# Tuning a nanobody against TusB

The starting design was a 113-residue nanobody (VHH) modelled against the sulfurtransferase complex subunit TusB from Denitrificimonas caeni.

Target: MTTLHILNAAAAQSTQLQSCLRFLSAEDAILLCGEAVQALRAQSLAAQQLLACEQTYALYALEEDVLARGIDATAMPVTLVDYPAFVALTLTYTRVNSWT

Starting nanobody: DVQLQASGGGSVQAGGSLRLSCVASQNTFDAIDVGWYRQVPGSQRERVALITSRSTYPAGSVEGRFTISRDNAKNSIYLQMNNLKPEDSAVYYCRAVGGGIYWGQGTQVTVSS

A model of the two together, with the target as the first chain:
Amino acid sequence: MTTLHILNAAAAQSTQLQSCLRFLSAEDAILLCGEAVQALRAQSLAAQQLLACEQTYALYALEEDVLARGIDATAMPVTLVDYPAFVALTLTYTRVNSWT
Amino acid sequence: DVQLQASGGGSVQAGGSLRLSCVASQNTFDAIDVGWYRQVPGSQRERVALITSRSTYPAGSVEGRFTISRDNAKNSIYLQMNNLKPEDSAVYYCRAVGGGIYWGQGTQVTVSS
């Protein structure tokens, strides 16, 4: 069973990120959208948390949200997706869990 | 339905090189991402290298030694493994995501000291 965890809330969401990371299973994925993409800013606490177990899950982010905020995500092992690819991900994983 | 076929594993002495190949049965390189993973018995599968539309990302433990690449004309991805170490011994899997999650069958890499 593979779960896609969607995070879409503001940077004050460090508790949600921590909770999400605690519930990760092997081969799960995290998708960042909305204000959650702030976690991709280099040197942020959230980015450090994401990198600490980077090899055990897949990391995605909605490209339009990243671009709208001027975030340079090149140092992060993140796959930027457009909206059609985002929809494809929700159909690809066996479970979707939204963290709002 | 996409099938991935991984090959190129084998036995090699420490310091040696191997090149893994993964061929897709259809155009998977419109996929959301593709990558190489490895698993040692008793451990969970871990990512070794990832290709996205923007760049390639080797894991820190293999950075500078392993290079992931793709050839879209051949529907293939590759993992060039240089300066192999005994801790690189594992079953290596290729993976593609797009319309589903697709795994190749594993190819064993054994590095002797």

Numbering runs sequentially along each chain, without an antibody scheme. All structures and changes in binding here were computed, and none was measured.

The nanobody sat against TusB using both its loops and its framework. CDR1 met the target's Y60, A85 and L89, CDR2 lay along its Q55 and M76 to L80, and CDR3 reached its T2, T92 and Y93. In the framework, R45 formed a salt bridge with target E27, while R47 formed one with target E54 and hydrogen-bonded to Q55. Every swap below is in the nanobody.

## Trial 1: R95G/G99L

In CDR3, R95 hydrogen-bonded to target Y93, and G99 grazed T92. Predicted affinity decreased sharply, and the variant had no reliable docking position. Glycine cannot replace arginine's side-chain bond, which may explain the loss, though neither swap was tested alone.

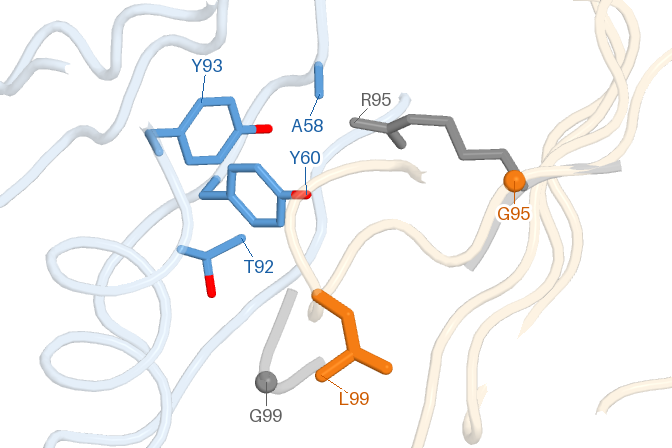
R95G/G99L near target Y60, T92 and Y93, with old side chains gray, new ones orange and target residues blue. Throughout, dashed lines are the polar contacts of just the one model drawn; only those that persist from model to model count as bonds in the text.

## Trial 2: A59Q/V97W

A59 in CDR2 rested against target Q55, while V97 in CDR3 brushed Y60, L89 and T92. The pair brought a large decrease in predicted affinity. No dependable complex emerged, perhaps because one or both larger side chains lacked room.

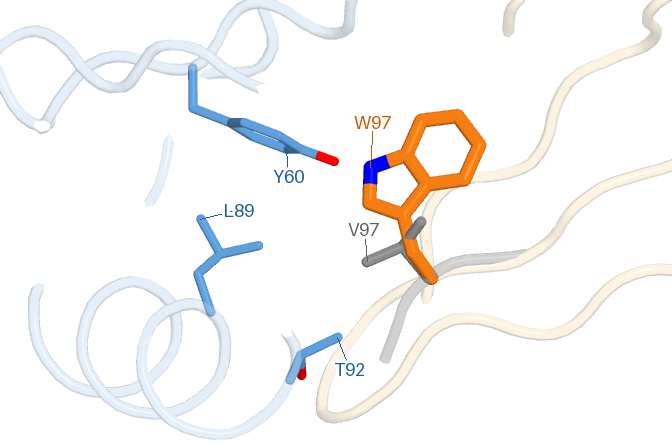
V97W beside target Y60, L89 and T92.

## Trial 3: T28I/Y57H

T28 in CDR1 had no lasting target contact. Y57 in CDR2 lay against target M76 and P77 and hydrogen-bonded to the M76 backbone. Predicted affinity increased, making this the running best.

H57 kept the backbone bond and the P77 contact, and the nanobody's S61 gained a hydrogen bond to target Q55. A compact polar ring may suit this loop, although I28, still off the interface, could have contributed indirectly.

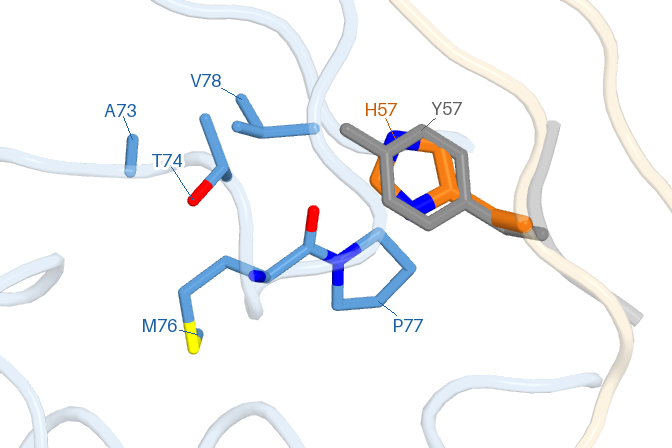
Y57H beside target M76, P77 and V78.

## Trial 4: G100Y/I101T

In CDR3, G100 skimmed target T92, and I101 nestled against T2, T92 and Y93. Predicted affinity fell steeply, leaving the binding position uncertain. Threonine offers less nonpolar surface than isoleucine, and tyrosine may have strained a loop that relied on glycine's flexibility.

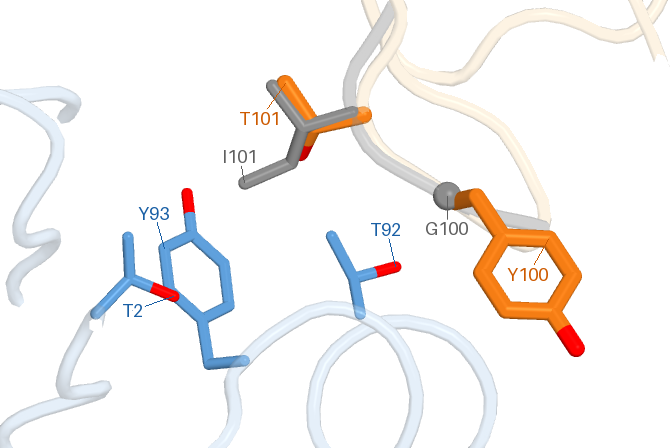
G100Y/I101T near target T2, T92 and Y93.

## Trial 5: D33Q/S53R

D33 in CDR1 touched and hydrogen-bonded to target Y60, while S53 in CDR2 just reached L80. A large decrease in predicted affinity followed, with no trustworthy pose. Glutamine's longer, neutral side chain may have missed the tyrosine hydroxyl, or arginine may have crowded the target's strand.

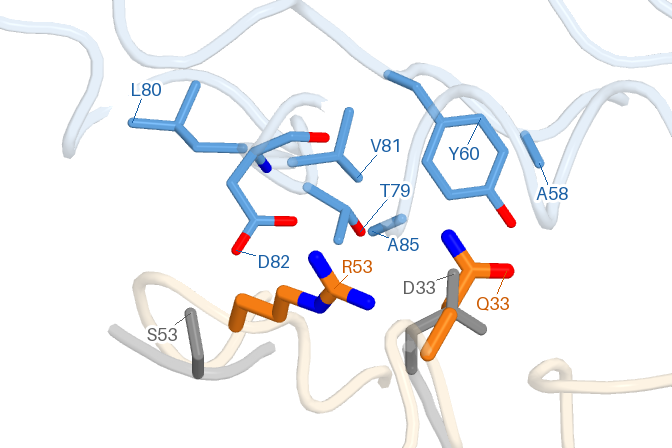
D33Q/S53R near target Y60, T79 and L80.

## Trial 6: R54T/G100I

In the running best, R54 of CDR2 formed a salt bridge with target E63 and leaned on L80. G100 lightly touched T92. Predicted affinity decreased. T54 made no consistent contact and I100 still only grazed T92, so the lost charge pair is a plausible cause.

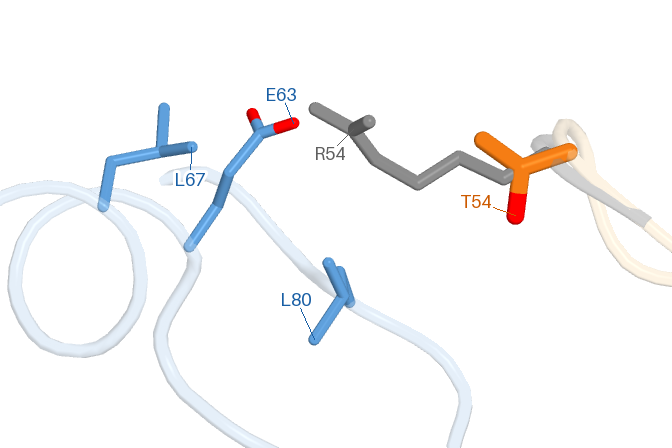
R54T near target E63, L67 and L80.

## Trial 7: G99S/I101F

G99 lay at the edge of target T92, and I101 sat against T2, T92 and Y93. This variant's predicted affinity decreased. Both new residues kept those neighbours, but the nanobody's R95 lost its bond to Y93 and its R47 stopped packing against Q55. The rigid phenyl ring may have nudged the binder out of position.

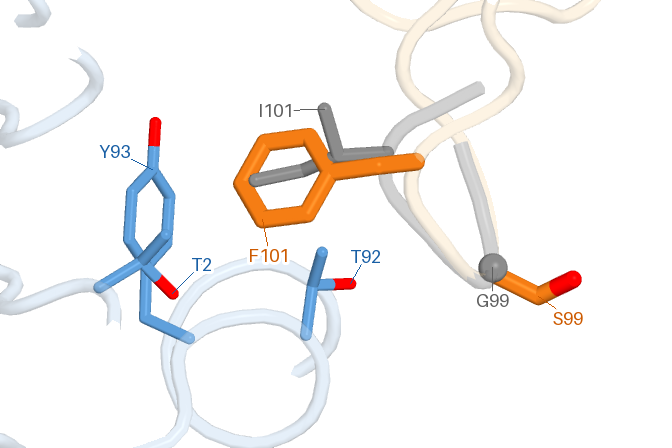
G99S/I101F near target T2, T92 and Y93.

## Trial 8: H57I/R95L

H57 touched target P77 and bonded to the M76 backbone, while R95 bonded to Y93. Predicted affinity dropped heavily, and the nanobody could not be placed reliably. Neither replacement can form a side-chain hydrogen bond, so either could have been responsible.

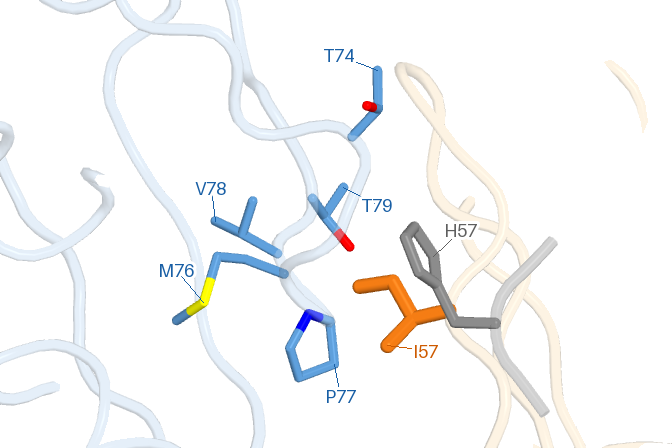
H57I beside target M76, P77 and T79.

## Trial 9: A59H/I101Y

A59 contacted target Q55, and I101 contacted T2, T92 and Y93. The result was a large decrease in predicted affinity, without a settled binding mode. Both swaps put rings where smaller aliphatic groups had fitted, which suggests crowding.

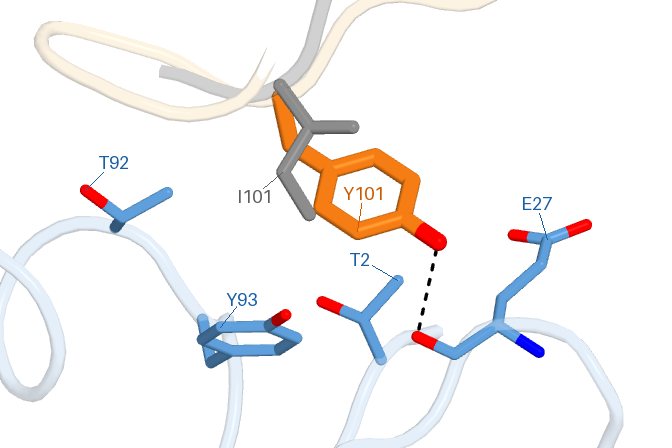
I101Y near target T2, E27, T92 and Y93.

## Trial 10: T52D/P58Y

In CDR2, T52 rested on target T79, and P58 made no regular contact. Predicted affinity increased, and both swaps joined the running best.

D52 stayed against T79 and added a hydrogen bond, a natural pairing of carboxylate and hydroxyl. Y58 remained off the target, though removing proline might have relaxed the loop. The gain came despite the nanobody's R45 losing its salt bridge to E27 and its S61 losing the bond to Q55.

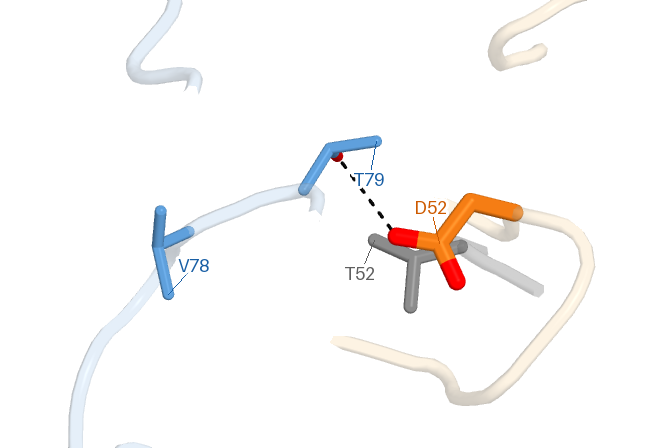
T52D beside target V78 and T79.

## Trial 11: D30R/H57F

D30 in CDR1 had no stable target contact, and H57 now simply lay against target P77. Predicted affinity decreased with this pair. R30 stayed clear of the target and F57 kept the P77 contact, so the contacts do not explain the drop.

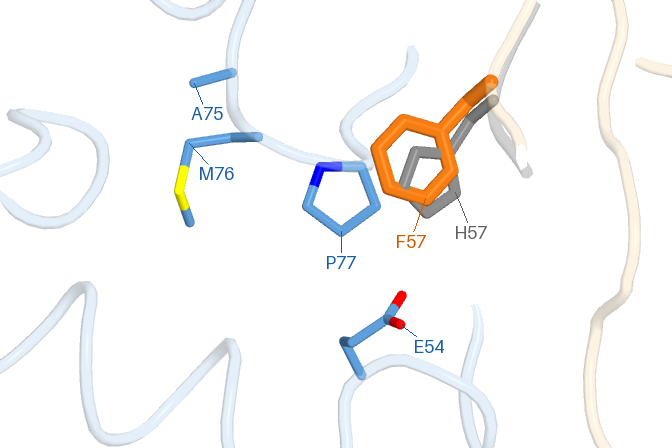
H57F near target M76 and P77.

## Trial 12: D33E/D52Y

D33 and D52 hydrogen-bonded to target Y60 and T79, respectively. Predicted affinity decreased greatly, and no credible pose remained. Glutamate keeps the charge but reaches further, and tyrosine is far bulkier, so either may have spoiled a close-range bond.

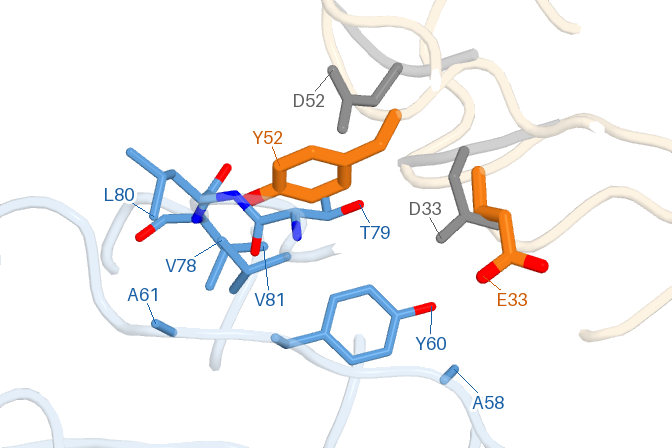
D33E/D52Y near target Y60 and T79.

## Trial 13: D33N/G100K

D33 bonded to target Y60, while G100 brushed T92. There was a steep decrease in predicted affinity, and the docking became unreliable. Asparagine has aspartate's shape without its charge and should accept the hydroxyl's bond more weakly, but the lysine could also have been at fault.

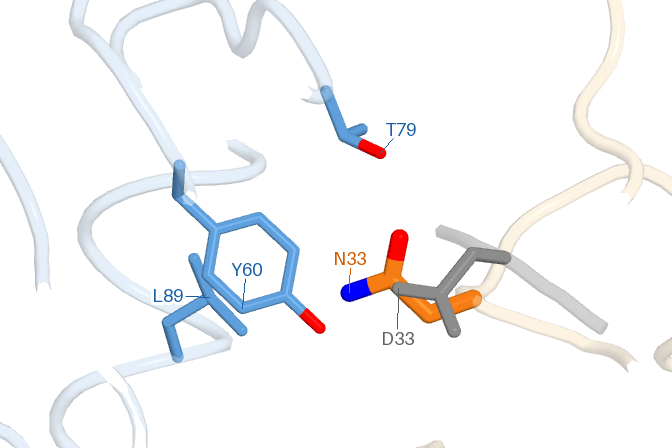
D33N near target Y60, T79 and L89.

## Trial 14: H57F/G99L

H57 rested on target P77, and G99 skimmed T92. Predicted affinity decreased. F57 touched both M76 and P77, while L99 only grazed T92.

Elsewhere, the nanobody's Y37 and R45 gained contacts with target T56, and its R47 with P77. However, R47 lost its salt bridge and backbone hydrogen bond to E54, and I32 left A85. The binder appears to have shifted at some cost, and the shared swap with trial 11 casts suspicion on phenylalanine.

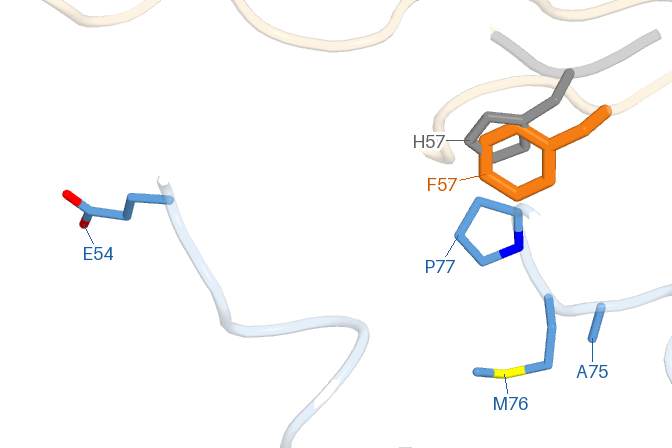
H57F near target E54, M76 and P77.

## Trial 15: D52T/R54E/V97S

D52 bonded to target T79, R54 paired with E63 and touched L80, and V97 lightly met Y60, L89 and T92. Predicted affinity decreased markedly, with no convincing complex. Facing E63 with another acid probably caused repulsion, though the other swaps may have added to the loss.

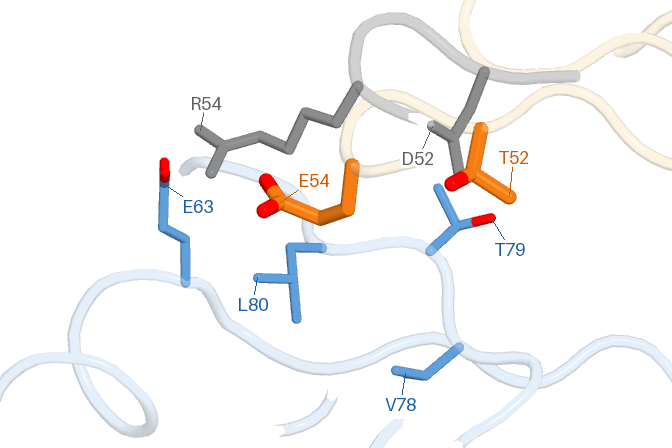
D52T/R54E near target E63, T79 and L80.

## Trial 16: A31F/V34M/G99L

A31 and V34 in CDR1 had no persistent target contacts, and G99 just touched target T92. Predicted affinity increased, and all three swaps entered the running best.

F31 and M34 stayed off the target and L99 still only brushed T92, but the backbone of the nanobody's G98 gained a hydrogen bond to T92. The swaps may have reshaped the loops together. G99L also appeared in trials 1 and 14, so it cannot take the credit alone.

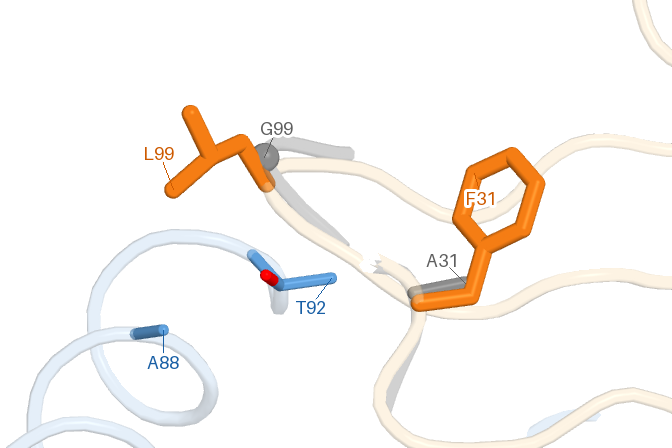
A31F/G99L with target A88 and T92.

## Trial 17: A59H/G100N

A59 sat against target Q55, and G100 grazed T92. Predicted affinity showed a large decrease. H59 and N100 made only glancing contact with those residues, while the nanobody's R47 lost its E54 salt bridge, its packing against Q55 and a hydrogen bond to Q55. Histidine may have pushed this target loop out of easy reach.

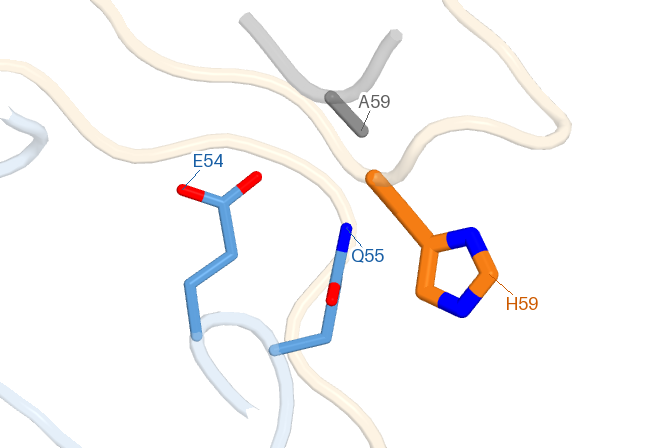
A59H beside target E54 and Q55.

## Trial 18: D52H/A59T/V97W

D52 bonded to target T79, A59 touched Q55, and V97 skimmed Y60, L89 and T92. Predicted affinity plunged, and the pose was poorly defined. Every swap added bulk, so a steric problem is plausible, but its location is unclear.

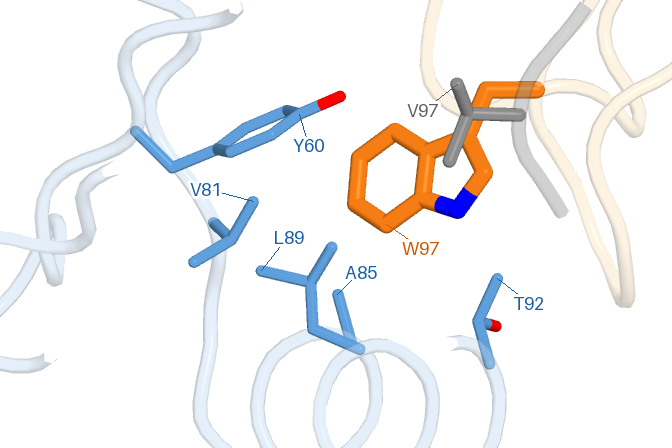
V97W near target Y60, L89 and T92.

## Trial 19: D33L/R54I

D33 bonded to target Y60, and R54 formed its salt bridge with E63. Predicted affinity decreased sharply, with no secure placement on the target. These hydrocarbon side chains can make neither interaction, which likely left the polar partners poorly matched.

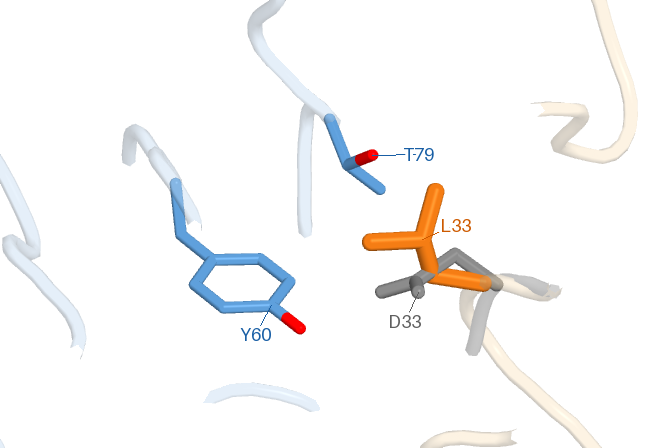
D33L near target Y60 and T79.

## What TusB wants from a binder

The best design overall came from trial 16 and carried T28I/A31F/V34M/T52D/Y57H/P58Y/G99L. Its predicted affinity was far higher than the start's, with a moderately confident modelled interface.

Final nanobody: DVQLQASGGGSVQAGGSLRLSCVASQNIFDFIDMGWYRQVPGSQRERVALIDSRSTHYAGSVEGRFTISRDNAKNSIYLQMNNLKPEDSAVYYCRAVGLGIYWGQGTQVTVSS

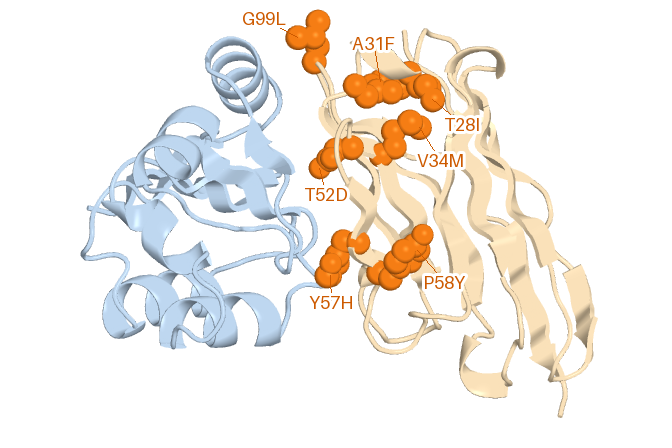
The final complex, with the target pale blue, the nanobody pale orange and the changed side chains as orange spheres.

The predictions favor well-matched polar contacts: short acids at binder positions 33 and 52 for target Y60 and T79, and arginines at 54 and 95 for target E63 and Y93. Framework R47 was never swapped, but its hold on target E54 and Q55 loosened in several variants with lower predicted affinity.

For packing, they favor isoleucine at binder position 101 against target T2, T92 and Y93, histidine at 57 against P77, and a small alanine at 59 against Q55. The untested I32 covered target Y60, A85 and L89. In CDR3, they favor keeping V97 and G100, with the G98 backbone bonding to target T92.

They argue against added bulk at binder position 59, aromatic rings at 97 or 101, phenylalanine at 57, an acid facing target E63, and any of the tested replacements for D33. Every trial combined swaps, so these preferences remain inferences from the pattern.